Binder design against ribosomal protein S8

The target was 30S ribosomal protein S8 from Chytridiomycetes, or possibly one domain of it. The site took in the N-terminus and the helix running through Y5, H6 and R16, the strand residues A23 to P25 and R72, the stretch from I63 to A69, and a loop from K94 to R98.

Target sequence: MAPIYHLCSHIENSYRSQMRRIAVPYSKTNKAICAVLYEEGFISSLTTGDESGPFDRGYMVPITPDNVAQRRLWLDLKYRSGISALTQMKVISKPSRRVHASFEELRAIAAANRAGPLLKPQLAGQITIVDTPYGIVELKDALSKEVGGEVLCTVL

The starting minibinder had 93 residues and could not be placed on the target with confidence.

Starting sequence: DEVTKEEIEDAYFELWSLLEYILDNDDITDEELERLYKSAKEHVDFLKENPDEFKEFMKENGYDDDDEKDEDDIQDLYKRFKKAEELYIRVFQ

The predicted pose of the binder on its target:
């Protein structure tokens, strides 16, 4: 699994510092998580780029051995009247302790019920990011596909 | 001269990207594997040669937070490097 612990802490700390644009390491996992953040309204944009900044919109730069190390994901952080769109981003599944949830367990937490010690009820405004056979998706999308998965993190 | 925080951060993030390409790319060529492994090894050596700076970087990024303290990402990083090294050795012996 890619290092989502750093991703979560970096985004959370960047919001606390009132940053407007930040870079995170490029990985398939980070890109998928950040795409969910964008779709759910926790960030205002997600753009690939390199150390120098985001690439121009509309240009696809393929990942190659020559550019893979320098590739970054650029996030524009979102504020409404000075209030951060994201207040918490907490890792659930860790390499030392993986957290998997069945479809039924995911349904339970979406209905605001506890499904286990590490599967707490989902709060209002919170999302849960799950790694499923269909990719990394938000809890509601996992439920629509009737699948369980590895519970990566929660975002509030 | 002391190593900058940006150099440590870049080496750490670049190492993750290199290892993902090596280990998750079923179509990697032998030439690509050699080039990328050697780059990954240089990044690992750099981090190991600068342990105090690396520790400080990890601390600044919340890895020492007691509620979320988990050193597993660092250990997982080195395990992934070892897997890439084993692959390199198998191909280039």
């Amino acid at each position: 699994m890619a290092p989502i612990y750093h991703l979560c802490s970096h985004i959370e700390n960047s919001y606390r510092s009132q940053m407007r644009r930040i870079a995170v390491p490029y990985s398939k996992t980070n890109k998928a998580i950040c795409a969910v953040l964008y779709e759910e309204g926790f960030i205002s944009s997600l753009t690939t780029g390199d150390e120098s900044g985001p690439f121009d919109r509309g240009y696809m730069v393929p990942i190659t051995p020559d550019n893979v190390a320098q590739r970054r994901l650029w996030l524009d952080l979102k504020y409404r009247s000075g209030i951060s769109a994201l207040t918490q981003m907490k890792v659930i599944s860790k390499p030392s302790r993986r957290v998997h949830a069945s479809f039924e367990e995911l349904r339970a937490i979406a209905a605001a019920n506890r499904a286990g010690p590490l599967l707490k009820p989902q709060l209002a405004g919170q999302i849960t990011i799950v790694d499923t056979p269909y990719g990394i998706v938000e809890l509601k999308d996992a439920l629509s596909k009737e699948v369980g998965g590895e519970v990566l993190c929660t975002v509030l | 001269d002391e190593v900058t925080k940006e150099e440590i951060e870049d080496a750490y993030f670049e190492l993750w990207s290199l290892l993902e390409y090596i280990l998750d790319n079923d179509d990697i060529t032998d030439e690509e594997l050699e080039r990328l492994y050697k780059s990954a090894k240089e990044h690992v050596d750099f981090l190991k040669e600068n342990p105090d700076e690396f520790k400080e970087f990890m601390k600044e990024n919340g890895y020492d937070d007691d509620d979320e303290k988990d050193e597993d990402d660092i250990q997982d990083l080195y395990k992934r490097f070892k897997k890439a090294e084993e692959l390199y050795i198998r191909v280039f012996q």

All structures and effects on binding were computed, and none was measured. Each trial mutated the working design, the best binder up to that point, and was compared with it.

Trial 1 made N61->L in a binder loop, and predicted affinity was essentially unchanged. Neither the polar asparagine nor the hydrophobic leucine gave a reliable pose, so there were no contacts to compare. The starting sequence remained the working design.

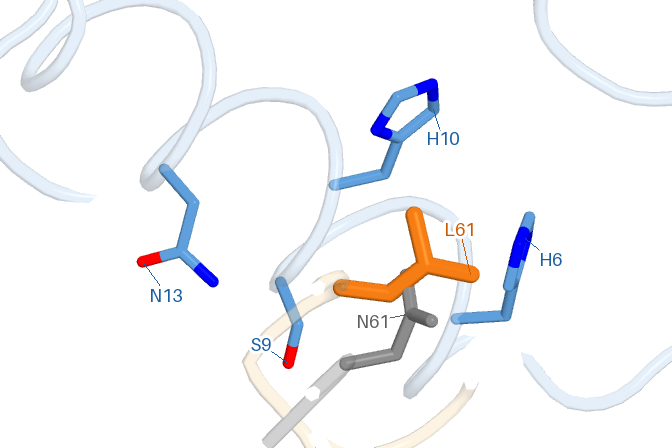
N61->L near target H6, S9, H10 and N13, with the old side chain in gray, the new one in orange and target residues in blue. The close-ups each come from a single predicted structure, whose polar contacts are dashed; the description keeps to bonds found in a majority of the models.

Trial 2 combined E14->M + N61->S + K69->Y, the first in helix 1 and the others in loops. Predicted affinity decreased. The binder's position was still uncertain, so contacts could not explain the decrease, and all three mutations were dropped.

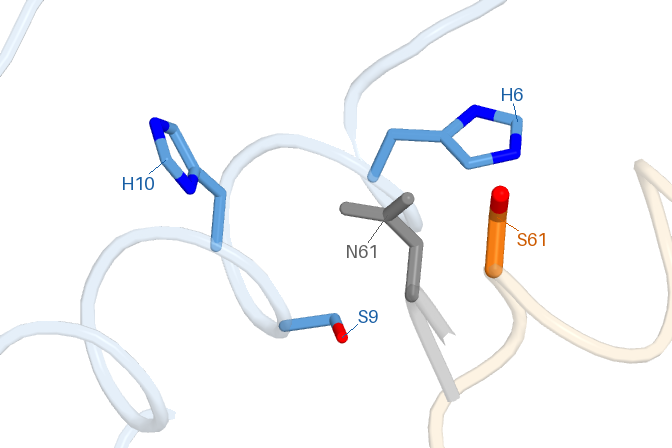
N61->S near target H6, S9 and H10.

With I28->L + D73->I in trial 3, predicted affinity increased. The binder now had a defined pose, in which I73 on helix 4 packed against target Y5, while the loop residue L28 made no consistent contact. An aliphatic side chain plausibly suited the tyrosine ring better than a carboxylate, though neither mutation was tested alone. Both entered the working design.

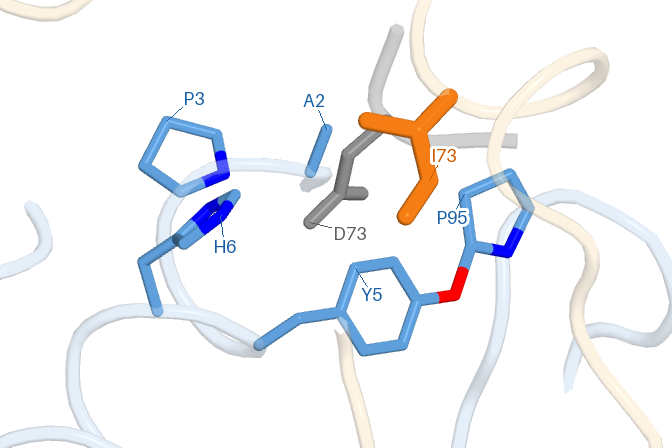
D73->I among target A2, P3, Y5, H6 and P95.

Trial 4 paired W16->I + R80->Y, in helices 1 and 4, and predicted affinity increased. Binder W16 had rested on target A2 and P3, whereas the smaller isoleucine lay against P3 and P25. Binder R80 had only grazed target M1, but the tyrosine covered M1, A2 and P3. Binder F13 also gained packing on target V24 and R72, and binder S17 on target V68, while binder M58 left target H6. The tyrosine may have taken over the largely nonpolar N-terminus as the tryptophan vacated it. The pair was kept.

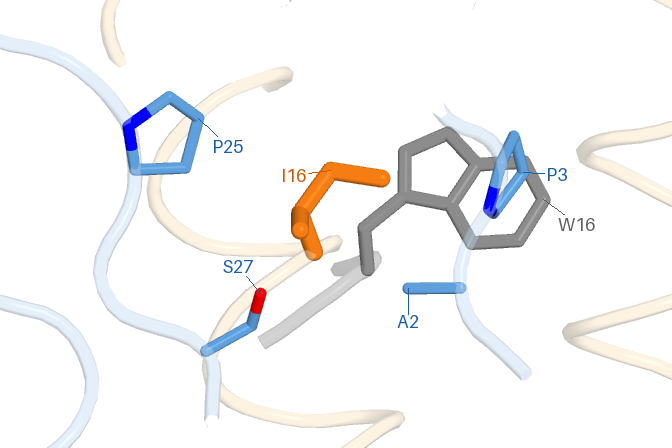
W16->I beside target A2, P3, P25 and S27.

Trial 5 tested I16->T in helix 1, which decreased predicted affinity. Threonine still touched target P25 but no longer reached P3. New contacts from binder D65 to target K94, and a backbone hydrogen bond from binder I73 to target Y5, did not make up for it. The two prolines seemed to favor the larger hydrocarbon surface, and isoleucine stayed.

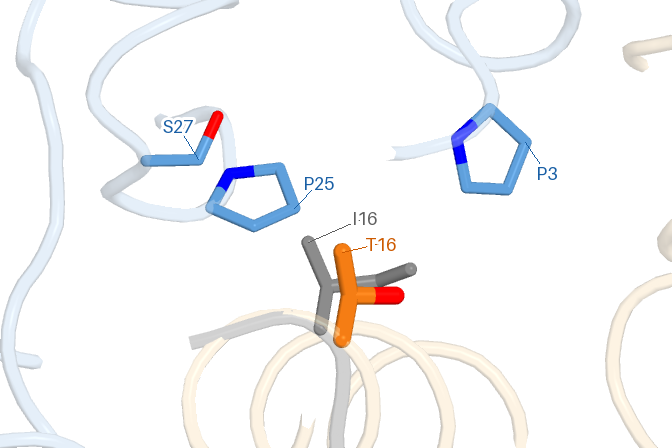
I16->T beside target P3, P25 and S27.

In trial 6, F13->Y + M58->R, in helices 1 and 3, left predicted affinity about level. Binder Y13 retained the phenylalanine's packing on target H6, A23, V24, P25 and R72, and added hydrogen bonds to target H6, H10 and the A23 backbone. Binder R58 brushed target M1, where methionine had made no lasting contact. Binder Y12 and F57 also picked up target M1, but binder Y80 lost target A2 and P3. Gains and losses may have cancelled, and neither mutation was adopted.

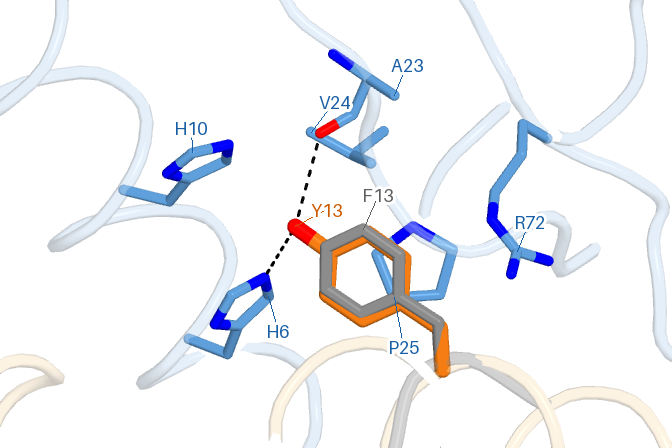
F13->Y surrounded by target H6, H10, A23, V24, P25 and R72.

Trial 7 introduced L18->Q + D76->E, in helices 1 and 4. Predicted affinity decreased sharply, and the pose became unreliable. Binder L18 had packed on target A69, and binder D76 had packed on target P95 and formed a salt bridge with R98. A polar amide may have been a poor match for the alanine, or the longer acid may have fitted badly. The trial could not separate the two, and both were discarded.

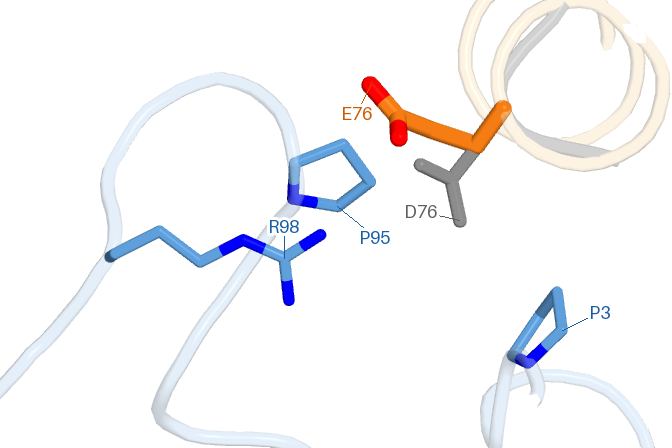
D76->E near target P3, P95 and R98, with the variant overlaid on the earlier design's pose.

Trial 8 returned to the loop mutation N61->L, and this time predicted affinity decreased. Asparagine had packed on target H6 with a backbone hydrogen bond to S9, while leucine moved along the target helix to pack on H10, with a backbone hydrogen bond to N13. Binder Y12 gained a hydrogen bond to target H6, but binder F13 and F57 lost their packing there, and F13 also left target V24. The cost probably lay in this disturbed packing, which could not have shown in trial 1, where there was no defined interface. Asparagine was retained.

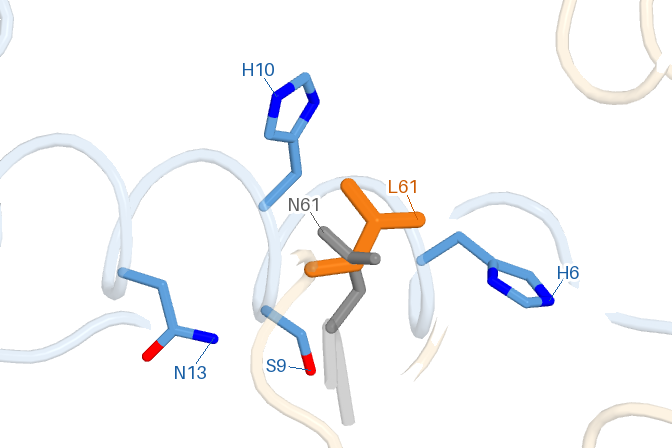
N61->L along target H6, S9, H10 and N13.

For trial 9 the loop mutation was K69->Q, and predicted affinity increased. The lysine had no persistent partner, whereas glutamine packed against target K94 and hydrogen bonded to it. A neutral amide can accept a hydrogen bond from a lysine that another positive charge would repel, which may explain the gain. The backbone hydrogen bond from binder N61 to target S9 was lost. Q69 joined the working design.

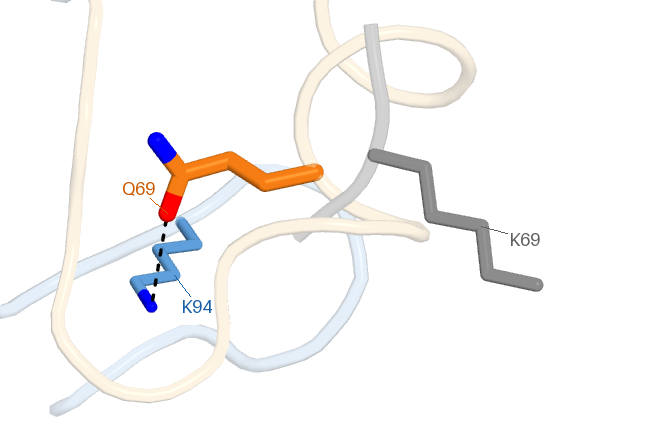
K69->Q next to target K94.

Trial 10, S17->G in helix 1, made little difference to predicted affinity. Serine had hydrogen bonded to the backbone of target Y26 and packed on V68, and glycine only skimmed both. Binder D72 meanwhile gained packing on target P95 and a hydrogen bond to the S96 backbone. Either the serine contributed little or these contacts offset its loss. The working design kept S17.

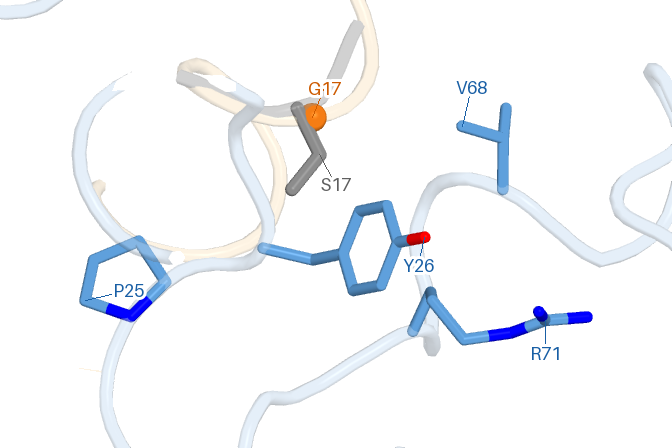
S17->G near target P25, Y26, V68 and R71.

Trial 11 brought together F13->L + D76->E, in helices 1 and 4, and produced a large decrease in predicted affinity. No dependable pose remained. Binder F13 had spanned target A23, V24, P25 and R72, a broad surface that leucine might cover less well than a flat ring. However, the acid facing target P95 and R98 had changed too, as in trial 7, so the loss could not be assigned to leucine. Neither mutation was kept.

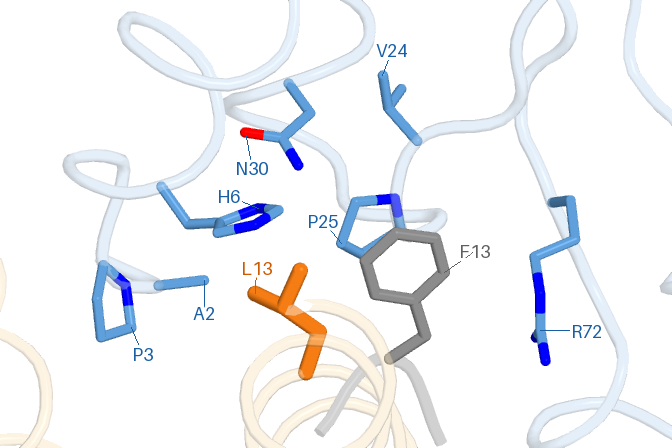
F13->L amid target A2, P3, H6, V24, P25, N30 and R72, with the variant overlaid on the earlier design's pose.

After I16->A in trial 12, predicted affinity decreased steeply. This helix 1 position lost its hold on both target P3 and P25, and binder Y80 came away from target A2 and P3. The order of isoleucine, threonine and alanine suggested that position 16 needed enough nonpolar bulk to reach both prolines, perhaps also steadying Y80. Isoleucine remained.

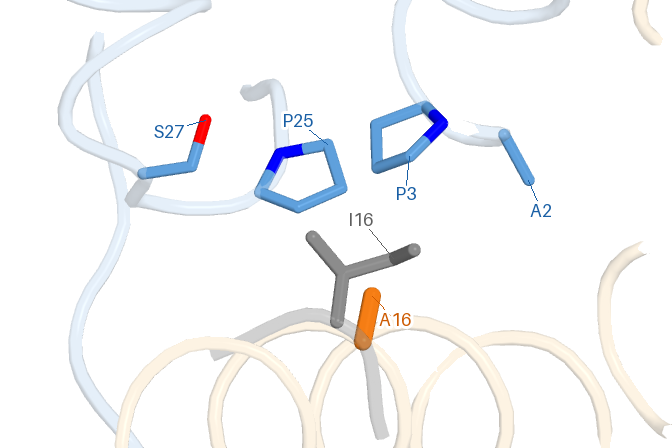
I16->A beside target A2, P3, P25 and S27.

Trial 13 made L36->A in helix 2, and predicted affinity decreased greatly. Leucine had packed on target P65, which alanine hardly reached. Binder F13 lost target A23, the salt bridge from binder D24 to target K28 broke, and binder E14 came close to the like-charged target E51. Gains at target V68 and S9 did not compensate. The leucine may have both covered the proline and supported the binder's helices, and it was retained.

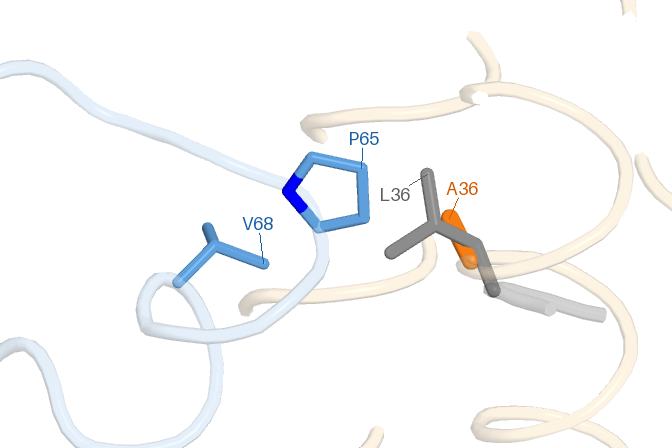
L36->A facing target P65 and V68.

The loop mutation E60->Q in trial 14 left predicted affinity much the same. Glutamate had lightly touched target S9 and N13, while glutamine packed on target Y5 and hydrogen bonded to S9. The closer contacts brought no evident benefit, perhaps because a hydrogen bond here merely replaced one to water. The mutation was not carried forward.

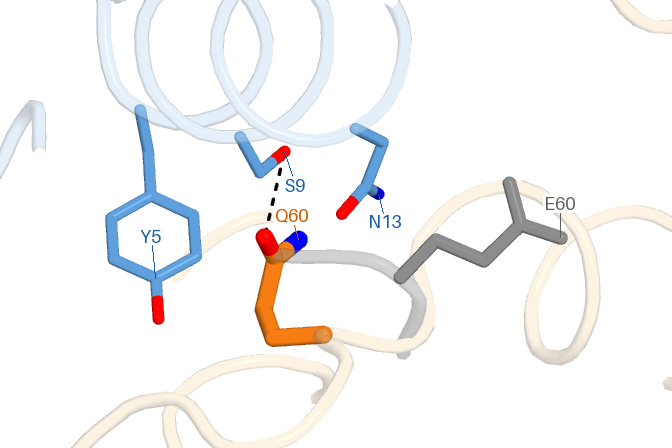
E60->Q near target Y5, S9 and N13.

Trial 15 tested Y80->M in helix 4, and the decrease in predicted affinity was large. Tyrosine had packed on target A2 and P3, but methionine made only glancing contact with M1, A2 and P3. As in trial 13, the binder lost its F13 contact with target A23 and its salt bridge to target K28, and binder E14 approached target E51. Hydrophobicity alone seemed insufficient, since a broad, rigid ring lay on the target's N-terminus better than the flexible methionine or the original arginine. Y80 stayed.

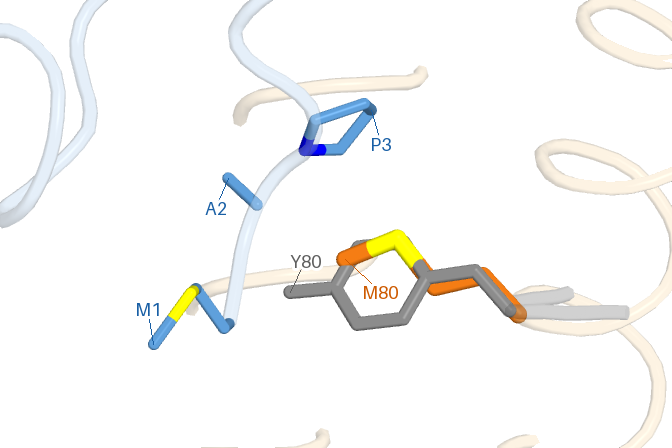
Y80->M against target M1, A2 and P3.

Trial 16 combined D10->N + K82->E + L87->I, and predicted affinity increased. In helix 1, binder D10 had scarcely met target R72, whereas asparagine hydrogen bonded to it. An acid might seem the natural partner for arginine, but here the amide made the better contact. Binder positions 82 and 87, in helix 4, had no stable target contact before or after, though they could have acted through the fold. All three were carried forward, with the credit unresolved.

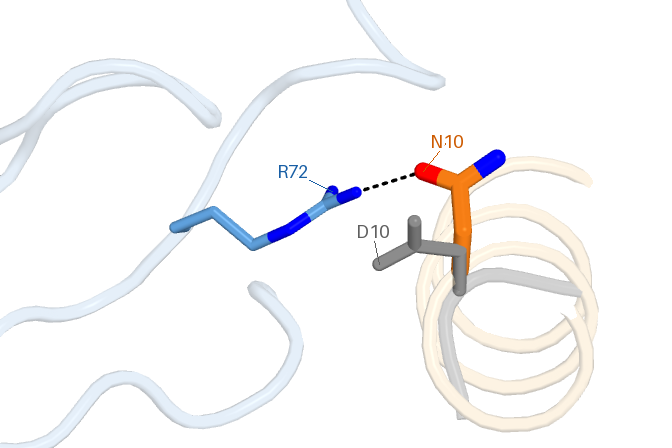
D10->N next to target R72.

In trial 17, F13->Y + D76->E, in helices 1 and 4, decreased predicted affinity. Binder Y13 packed on target V24, P25 and R72 and hydrogen bonded to H10 and the A23 backbone, but no longer packed on A23. Binder E76 preserved the contacts with target P95 and R98. Binder D66 gained a salt bridge to target K94, while binder Y63 lost target R16. These changes did not clearly explain the result. Every variant containing D76->E had fared worse, which cast suspicion on it, but it was never tested alone. The pair was dropped.

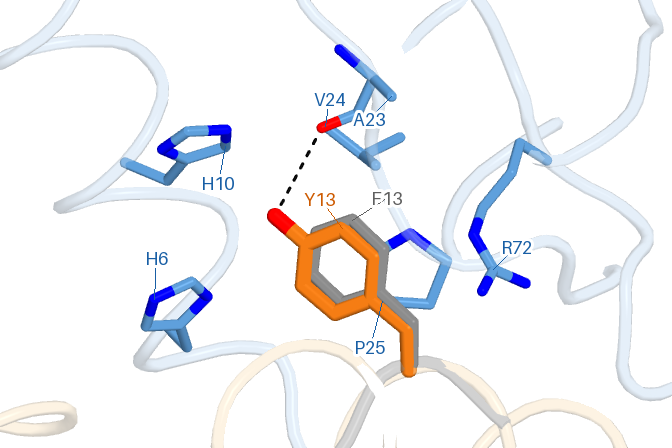
F13->Y surrounded by target H6, H10, A23, V24, P25 and R72.

Trial 18 made E20->D in helix 1, and predicted affinity increased. Aspartate kept the packing on target S27 and the hydrogen bond to the K28 backbone, giving up only the packing on K28. A shorter acid may have made that bond with less flexibility to lose, although the contacts alone did not account for the gain. The mutation was kept.

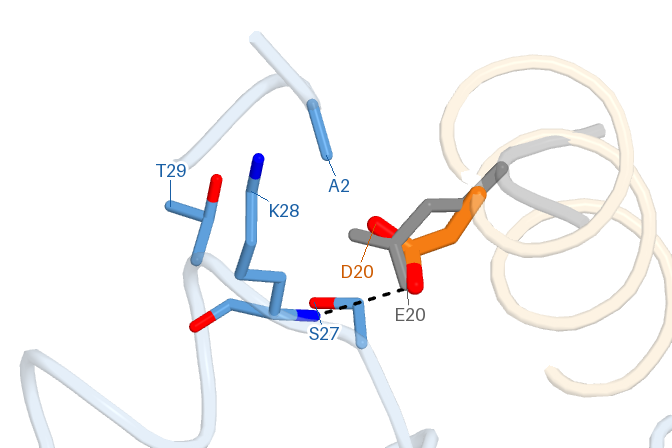
E20->D near target A2, S27, K28 and T29.

The design from trial 18 was the best overall, with a confidently modelled interface and far higher predicted affinity than the start. It carried D10->N + W16->I + E20->D + I28->L + K69->Q + D73->I + R80->Y + K82->E + L87->I.

Final sequence: DEVTKEEIENAYFELISLLDYILDNDDLTDEELERLYKSAKEHVDFLKENPDEFKEFMKENGYDDDDEQDEDIIQDLYKYFEKAEEIYIRVFQ

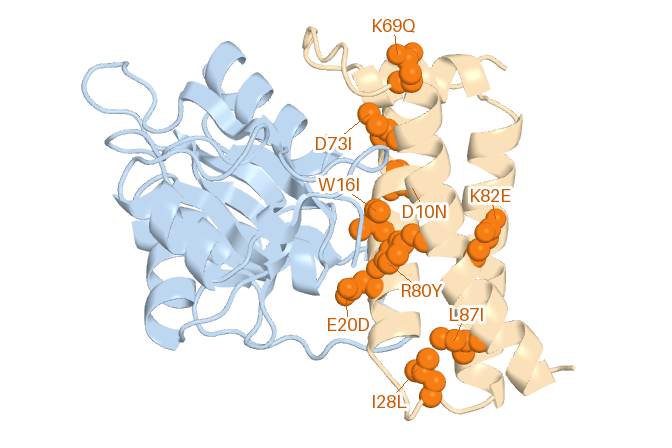
The final complex, with the target in pale blue, the binder in pale orange and side chains that differ from the start as orange spheres.

The predictions favored a binder that covered this target's prolines and nearby nonpolar surface with well-sized side chains. The clearest preferences, each supported by single mutations, were isoleucine at binder position 16 against target P25, leucine at 36 on target P65, and an aromatic ring at 80 over target M1, A2 and P3. Less directly, they supported an aromatic at 13 across target A23 to P25 and R72, and aliphatic residues at 18 on target A69 and at 73 on target Y5.

Around this core, they favored a short acid at binder position 20 by the target K28 backbone, and glutamine over lysine at 69, although its contact with target K94 did not persist in the final model. Asparagine at 10 for target R72 and aspartate at 76 for target R98 rested on combined mutations only. The predictions argued against small side chains at 16 or 36, methionine at 80, leucine at 61 and, tentatively, glutamate at 76. Added hydrogen bonds did not by themselves ensure higher predicted affinity.